Designing an antibody against a Pvc16 N-terminal domain

The target, a Pvc16 N-terminal domain-containing protein from Alphaproteobacteria: MADSSGIGHVSQSLQDTLRAAITSAGPFAGTQVDLRSPKEIPPPGPAAMVLSLWLYRVRRFDELENAPPRVGTDGRLRRAPLPLVLHYLVTPLSSDELNRHRLLGAAMQTLHDHARIGPEFLRPALQGEEDGPVGIHLEQLSFEDTSRIWHALQSPYQLSVSYFAQYVPIEAHRSLSDGAPVLETHSHYAAIEEVS

The starting antibody Fv: VH: QVQLQESGPGLVKPSQTLSLTCTVSGGSLRNEYYSWSWIRQPPGKGLEWIGVIYHNGNINYSPSLKSRVSISWDTSKNQFSLKLSSVTPADTAVYYCARKDVSPGGEEKAYWGQGTMVTVSS VL: QSALTQPPSVSGTPGQSVTISCAGANNDDTPIHLVSWYQQLPGTAPKLMIYKISKRPSGIPDRFSGSKSGNTASLTISGLQAEDEADYYCASENSYNQLVFGTGTKLTVL

Predicted complex (target, then binder):
């Protein structure tokens, strides 16, 4: 279970996983794993390589949308965690075309080998789960979706793949047991009413 | 046996460029399992990483030194070098060169030179 | 980028176990994932004792062990010996693949 920092921690954990496998030694030693979009990253110099790992979409994991309220670690009743799916665009950057192809292959091999973020890369905010709850999956984007992403960047298309992290449970901050134990079946309205 | 030897002037005047060379034996600079670093240690203080050059020529620098530092190599002589421009007395330190090995199985080893003292003074 | 935080000194007697901590800087949420530990005897270059949190290079005694809990890495030296008296530094890469050393810990063997 993660607090409000869970999105950032997943991004950093994934960055660390890629760094450990790709950048410490071998043909891609010293490659930067950069969380900025490909457009924001300056073109690398002749010897430099960058792997862009850009979080471009956050959505709710629909299979858990209607989960019931849960008792938190403090014993108080809370809304079910917000289950997020994080979508990353992975773009290899190099002045050498073949190096871009090779770097992308290495990145995909790494994410295939580490379909769950390993415990040694798991940020502390994510360590509340039995198994490390975040799975890493290759996403099959349609041609249209790929074009929309690059159009939104206002950048010419570059060779890239999409992965998603499923799922990051964001813990509710507010307790339901403090003032509304008999709330409506629609928790959203209760949360809105209490904000006011 | 792997050996690294730092060489260069022991005394440099303020505003000049500090230039050091590391001569390597027992392995090629281009070996894909090795990386090559400079580290310094001011007298009585802790270790400070300066930068690294990898077998593929990729270079990364300490952010605090990036504007003044360059690392280069001469692979035919099995040497890599450090230049630090516009030095001040704060750059007085023992300077080390080092090699890091990462085997295909992920085992790591490190080899350090014995260090060379560089004093920045008028 | 801030240095990794270590206690300035620790002490122990021969045969005891001592533990040296290493924590990431608060302002970076600096990960202590693949921490290395170095031993520096007086007047000598540092020597790699632990890499990837808990692994020992060939030739390092198994009485040197490393671990991680949350954002804190630890080096534990069991069966403390007089020759273990040295400065100890942790190191880890930051988010930009730049190596960051800890502040250093002087171990005194009493």
């Amino acid at each position: 279970m993660a607090d409000s920092s869970g999105i950032g921690h997943v991004s950093q954990s994934l960055q660390d996983t890629l760094r450990a496998a790709i950048t410490s030694a071998g043909p891609f030693a010293g490659t930067q794993v950069d969380l900025r979009s490909p457009k924001e990253i300056p073109p690398p110099g002749p010897a430099a390589m960058v792997l862009s790992l850009w979080l471009y979409r956050v959505r709710r994991f629909d299979e858990l949308e209607n989960a019931p309220p849960r008792v938190g670690t403090d014993g108080r009743l809370r809304r079910a965690p917000l289950p997020l799916v994080l979508h990353y665009l992975v773009t290899p950057l190099s002045s050498d075309e073949l190096n871009r192809h090779r770097l992308l292959g290495a990145a995909m091999q790494t994410l295939h080998d580490h379909a769950r973020i390993g415990p040694e890369f798991l940020r502390p905010a994510l360590q509340g789960e039995e198994d490390g709850p975040v799975g890493i999956h290759l996403e099959q984007l349609s041609f249209e979706d790929t074009s929309r992403i690059w159009h939104a960047l206002q950048s010419p298309y570059q060779l890239s793949v999409s992965y998603f992290a499923q799922y990051v449970p964001i813990e509710a901050h507010r307790s339901l047991s403090d003032g509304a134990p008999v709330l409506e079946t629609h928790s959203h309205y209760a949360a809105i009413e209490e904000v006011s | 046996q792997v050996q690294l030897q730092e060489s260069g002037p022991g005394l440099v005047k303020p505003s000049q460029t500090l230039s050091l060379t590391c001569t390597v034996s027992g392995g090629s600079l281009r070996n894909e399992y090795y990386s090559w670093s400079w580290i310094r240690q001011p007298p009585g203080k802790g270790l400070e990483w300066i930068g690294v050059i990898y077998h593929n020529g990729n270079i990364n620098y300490s952010p605090s030194l990036k504007s003044r530092v360059s690392i280069s190599w001469d692979t035919s002589k099995n040497q890599f070098s450090l230049k630090l421009s516009s030095v001040t007395p704060a750059d007085t330190a023992v300077y080390y060169c080092a090699r890091k090995d990462v085997s295909p199985g992920g085992e790591e080893k490190a080899y350090w030179g014995q260090g060379t003292m560089v004093t920045v003074s008028s | 980028q801030s240095a990794l935080t270590q206690p300035p000194s620790v002490s122990g007697t021969p045969g005891q176990s001592v533990t040296i901590s290493c924590a990431g800087a608060n302002n970076d949420d600096t990960p202590i994932h693949l921490v290395s530990w170095y031993q520096q005897l007086p007047g000598t270059a540092p020597k790699l004792m632990i890499y990837k949190i808990s692994k020992r290079p060939s030739g390092i005694p198994d009485r040197f062990s490393g671990s991680k809990s949350g954002n804190t890495a630890s080096l534990t030296i069991s069966g403390l010996q007089a020759e273990d008296e040295a400065d100890y530094y942790c190191a880890s890469e930051n988010s930009y693949n730049q190596l960051v050393f800890g502040t250093g810990t002087k171990l005194t063997v009493l």

The heavy chain's CDR loops meet a target loop running from Ala25 to Gly30. The light chain covers a target helix bearing Asp16 and Arg19, along with Thr31, Gln32 and the stretch from Glu120 to Pro124. Each chain is numbered sequentially, and residues without a heavy or light label belong to the target.

All structures and outcomes here come from computation, not experiment. Each mutant is built on the baseline, the best design so far, and compared with it.

What comes of changing light leucine 34 to isoleucine and light tyrosine 96 to methionine? Leu34 of the light chain rests against Phe121, and light Tyr96 hydrogen-bonds to Gln32 through its backbone. The mutant scores above the starting design and becomes the baseline. Light Met96 keeps the backbone bond, while light Ile34 has no lasting contact, so the contacts leave the gain unexplained.

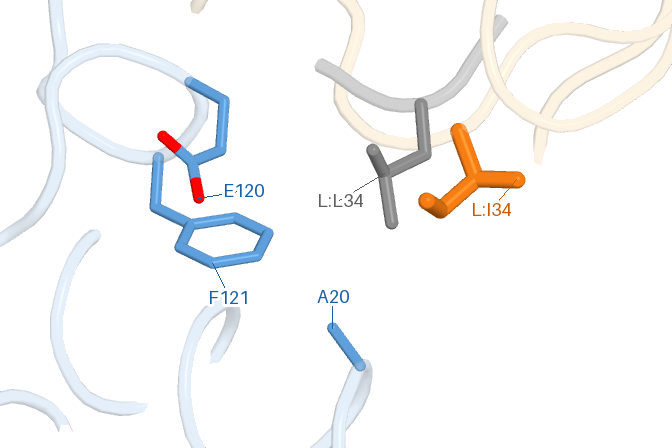
Light leucine 34 to isoleucine near Ala20, Glu120 and Phe121, with the old side chain gray, the new one orange and target residues blue. Here and below, any dashes link polar atoms that lie close in one sampled model; a bond that most other predictions lack is treated as absent in the text.

How do heavy glutamate 32 to leucine and heavy asparagine 56 to valine fare? The glutamate lies against Gly26, bonded backbone to backbone, and the asparagine hydrogen-bonds to the Ala29 backbone. The pair scores below the baseline. Heavy Leu32 preserves both contacts, but heavy Val56 only grazes Pro27 and Ala47. Valine's side chain cannot hydrogen-bond, which may account for the drop.

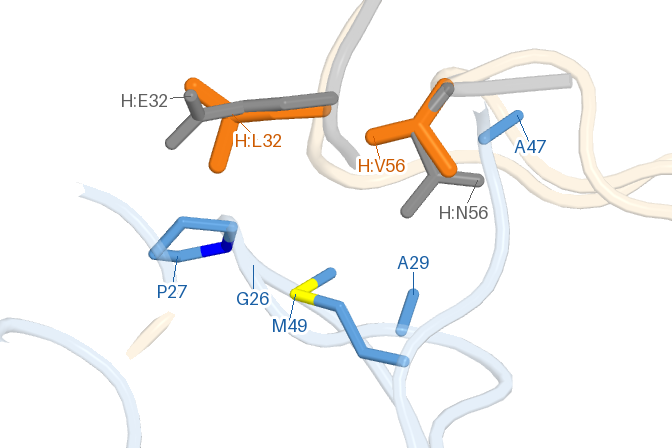
Heavy glutamate 32 to leucine and asparagine 56 to valine, with Gly26, Pro27, Ala29 and Ala47.

What about light glutamate 93 to glycine with light serine 95 to alanine? Both original CDR-L3 residues brush Arg19, and the serine also brushes Gln15 and Val33. This mutant scores below the baseline. The replacements make similarly faint contacts, and heavy Asn58 loses its packing on Ala48. Glycine may loosen the loop, though the contacts offer no clear cause.

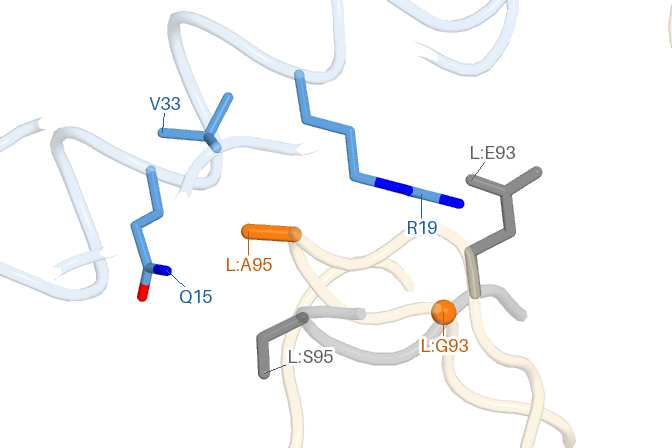
Light glutamate 93 to glycine and serine 95 to alanine, beside Gln15, Arg19 and Val33.

Suppose CDR-L1 takes light proline 31 to tryptophan and light histidine 33 to lysine? The proline skims Arg123, and the histidine sits against Asp16 and Phe121. Together they score below the baseline. Light Trp31 packs against Arg123, and light Lys33 forms a salt bridge with Asp16 but leaves Phe121. An exposed salt bridge may not repay the loss of ring packing or of proline's rigidity.

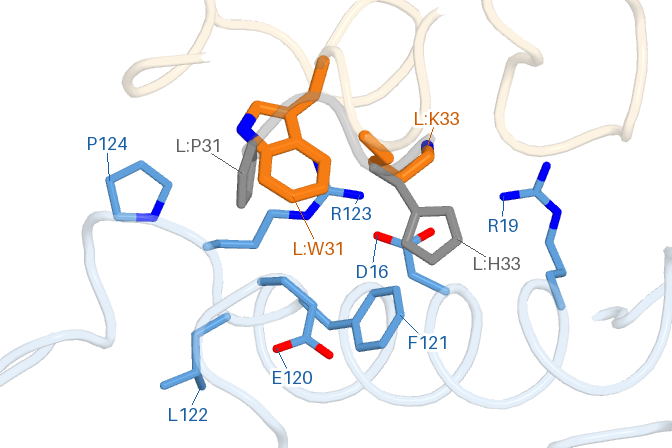
Light proline 31 to tryptophan and histidine 33 to lysine, with Asp16, Phe121 and Arg123.

What follows from heavy asparagine 60 to proline and light threonine 30 to histidine? The asparagine just reaches Gln32, and the threonine has no consistent partner. The result scores below the baseline. Light His30 meets Gln12, and light Glu93 and Asn97 gain hydrogen bonds, but heavy Pro60 makes no stable contact and heavy Asn58 slips off Ala48. Proline may distort the end of CDR-H2.

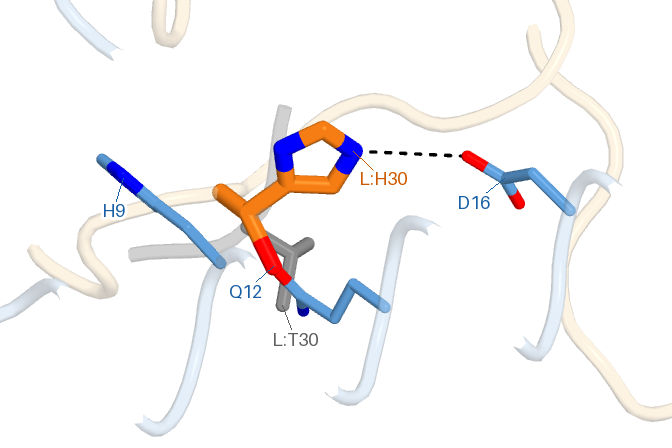
Light threonine 30 to histidine near His9, Gln12 and Asp16, with the old binder overlaid on the new pose.

Where does heavy asparagine 58 to threonine land when paired with light serine 95 to alanine? The asparagine hydrogen-bonds to the Gly30 backbone and lies against Ala47 and Ala48, while the serine grazes Gln15, Arg19 and Val33. It scores below the baseline. Heavy Thr58 bonds to the Ala47 backbone instead, and light Ala95 remains peripheral. The shorter threonine may be unable to span both target loops.

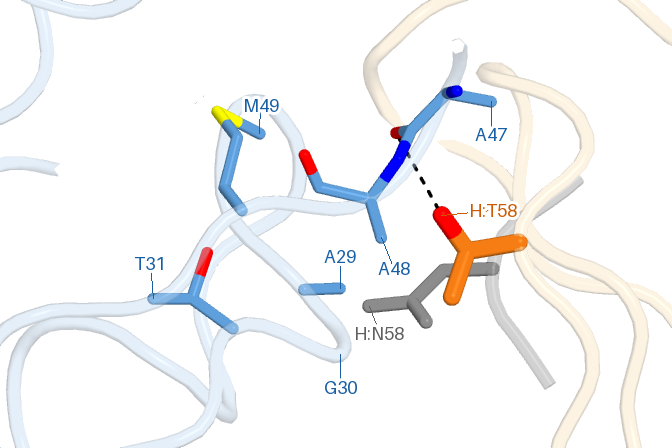
Heavy asparagine 58 to threonine, with Gly30, Ala47 and Ala48.

What does heavy tyrosine 54 to glutamine do alone? The tyrosine lies against Ala29 and Gly30. This single mutation scores far below the baseline. Heavy Gln54 touches the same residues, heavy Asn58 loses Ala48, and the light chain picks up contacts with Ala20, Gly30 and Glu120. A broad, rigid ring probably covers this flat stretch of small residues better than a flexible amide can.

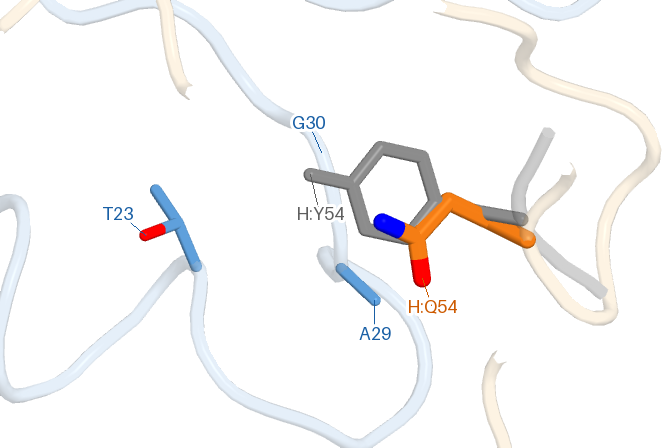
Heavy tyrosine 54 to glutamine, beside Thr23, Ala29 and Gly30.

How does the design respond to heavy asparagine 56 to aspartate and light aspartate 29 to serine? The asparagine bonds to the Ala29 backbone, and the original aspartate has no regular target contact. The mutant scores far below the baseline, and its placement on the target is too uncertain to read contacts from. Aspartate cannot donate a side-chain hydrogen bond and might repel backbone carbonyls, though the light mutation could also contribute.

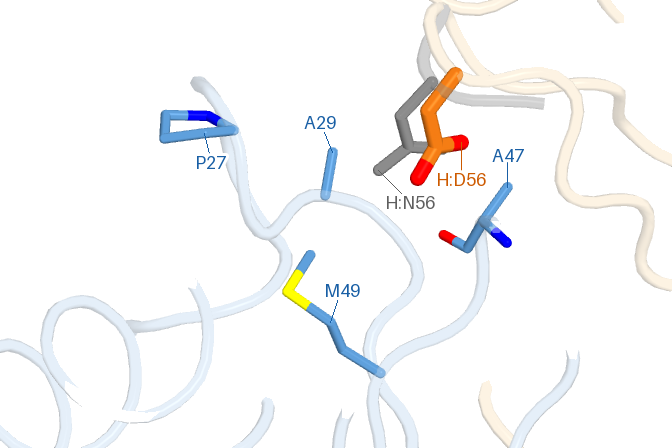
Heavy asparagine 56 to aspartate, with Pro27, Ala29, Ala47 and Met49.

What happens with light proline 31 to phenylalanine and light serine 95 to tyrosine? The proline lightly touches Arg123, as the serine does Gln15, Arg19 and Val33. This combination scores below the baseline. Light Phe31 packs against Arg123, while light Tyr95 gains nothing for its bulk. As with tryptophan, the added packing may matter less than the loop shape that proline sets.

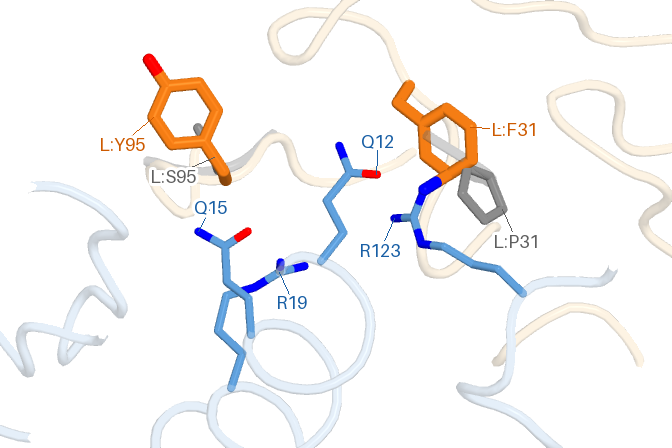
Light proline 31 to phenylalanine and serine 95 to tyrosine near Gln15, Arg19 and Arg123, with the old binder overlaid on the new pose.

And light histidine 33 to phenylalanine, by itself? The histidine contacts Asp16 and Phe121. The mutant scores above the baseline and replaces it. Light Phe33 lies along Asp16, Arg19 and Ala20. A larger, nonpolar ring probably suits the alanine and the aliphatic parts of its charged neighbors, which also fits the earlier result with lysine.

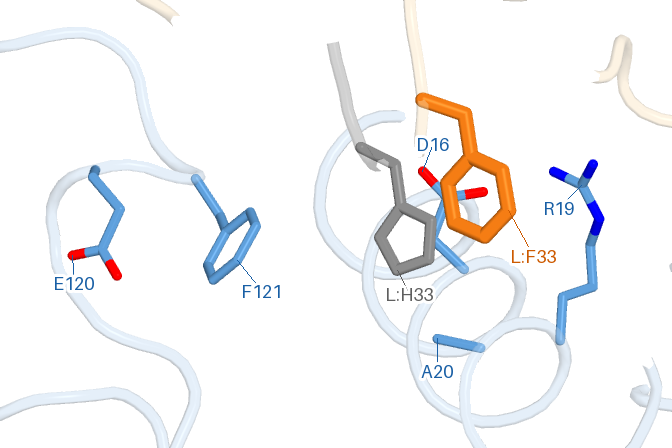
Light histidine 33 to phenylalanine, with Asp16, Arg19, Ala20 and Phe121.

What is the effect of heavy asparagine 56 to lysine with light isoleucine 34 to leucine? The asparagine bonds to the Ala29 backbone, and the isoleucine just brushes Ala20. The pair scores above the baseline, and both mutations carry forward. Heavy Lys56 hydrogen-bonds to Asn99 and the Pro27 backbone, and the restored light Leu34 packs against Ala20 and Phe121. Heavy Asn58 shifts its bond from Gly30 to Ala29, and heavy Glu32 settles against Gly26. Lysine can donate hydrogen bonds where valine and aspartate cannot, but either mutation could supply the gain.

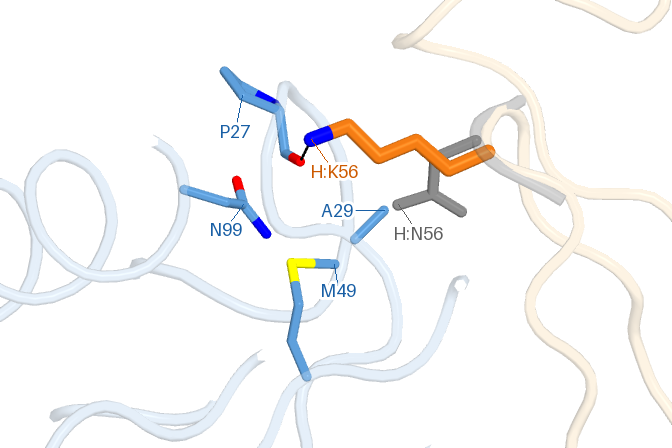
Heavy asparagine 56 to lysine, with Pro27, Ala29, Met49 and Asn99.

How does light asparagine 94 to aspartate compare? The asparagine hydrogen-bonds to Arg19 through its own backbone. The mutant scores below the baseline. Light Asp94 keeps that bond but forms no salt bridge. The contacts do not explain the loss, though an unpaired charge may be costly.

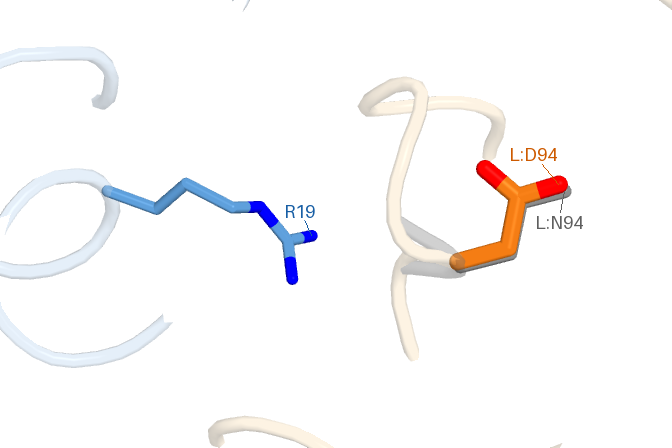
Light asparagine 94 to aspartate, beside Arg19.

What if heavy asparagine 58 to threonine accompanies heavy asparagine 60 to aspartate? The first asparagine bonds to the Ala29 backbone and rests on Ala47, and the second grazes Gln32. The design scores far below the baseline. Heavy Thr58 packs against Ala47 and Ala48 without a hydrogen bond, and heavy Asp60 still only grazes Gln32. Heavy Glu32 loses its packing on Gly26, while new contacts appear elsewhere with His9, Gly26 and Met49. Both threonine mutants lose the bond to Ala29 or Gly30, a plausible cause, though neither isolates it.

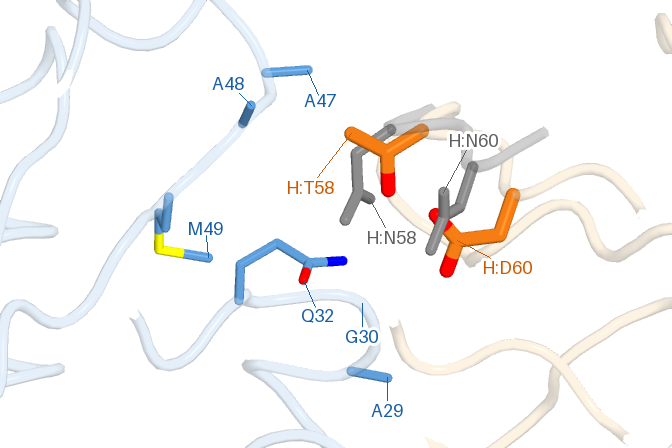
Heavy asparagines 58 to threonine and 60 to aspartate, with Ala29, Gln32, Ala47 and Ala48.

How do light glutamate 93 to proline and light asparagine 97 to glutamine turn out? The glutamate skims Arg19, and the asparagine hydrogen-bonds to Arg19 and the Thr31 backbone. They score below the baseline. Light Pro93 gains a backbone bond to Arg19, and light Gln97 bonds to Arg19 and Thr23 and touches Gln32, but gives up Thr31. The longer amide may fit less well, or the proline may strain the loop.

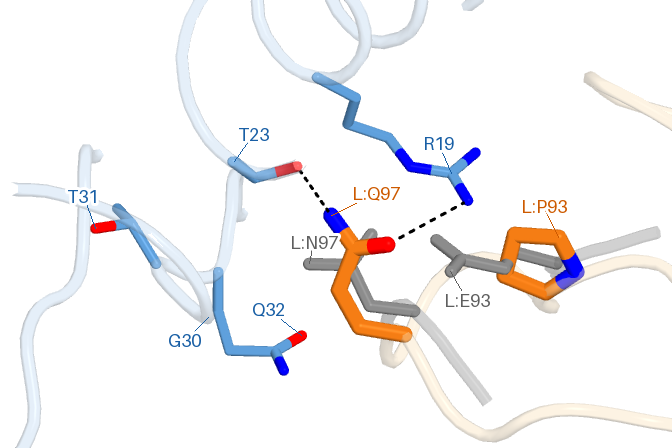
Light glutamate 93 to proline and asparagine 97 to glutamine, with Arg19, Thr23, Thr31 and Gln32.

The best design overall carries heavy Lys56, light Phe33 and light Met96. It scores far above the starting design, and its interface is predicted with confidence.

Its sequence: VH: QVQLQESGPGLVKPSQTLSLTCTVSGGSLRNEYYSWSWIRQPPGKGLEWIGVIYHKGNINYSPSLKSRVSISWDTSKNQFSLKLSSVTPADTAVYYCARKDVSPGGEEKAYWGQGTMVTVSS VL: QSALTQPPSVSGTPGQSVTISCAGANNDDTPIFLVSWYQQLPGTAPKLMIYKISKRPSGIPDRFSGSKSGNTASLTISGLQAEDEADYYCASENSMNQLVFGTGTKLTVL

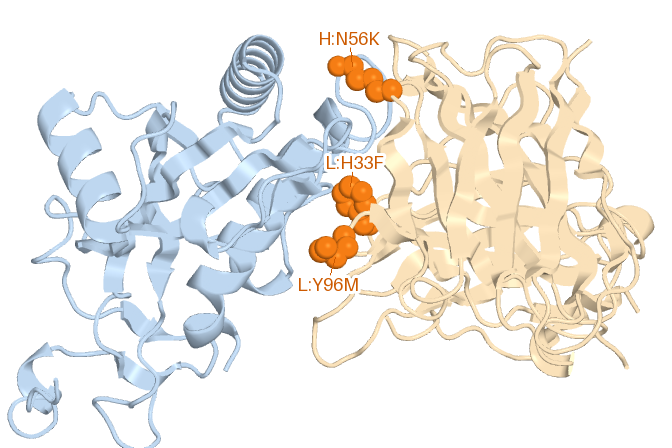
The final complex, with the target pale blue, the binder pale orange and side chains that differ from the start as orange spheres.

Along the target loop from Gly26 to Gly30, the predictions favor an aromatic ring at heavy 54 and side chains that can hydrogen-bond to backbone: heavy His55, Lys56 and Asn58. Over Asp16, Arg19, Ala20 and Phe121, they favor nonpolar packing from light Phe33 and Leu34. In CDR-L3, they favor light Asn97 linking Arg19 to Thr31, with the backbones of light Asn94 and Met96 holding Arg19 and Gln32. The single mutations speak most clearly, supporting phenylalanine at light 33 and warning against glutamine at heavy 54 or aspartate at light 94. On the weaker evidence of paired mutations, the predictions also disfavor valine or aspartate at heavy 56, threonine at heavy 58, and replacing light Pro31 with a large aromatic residue.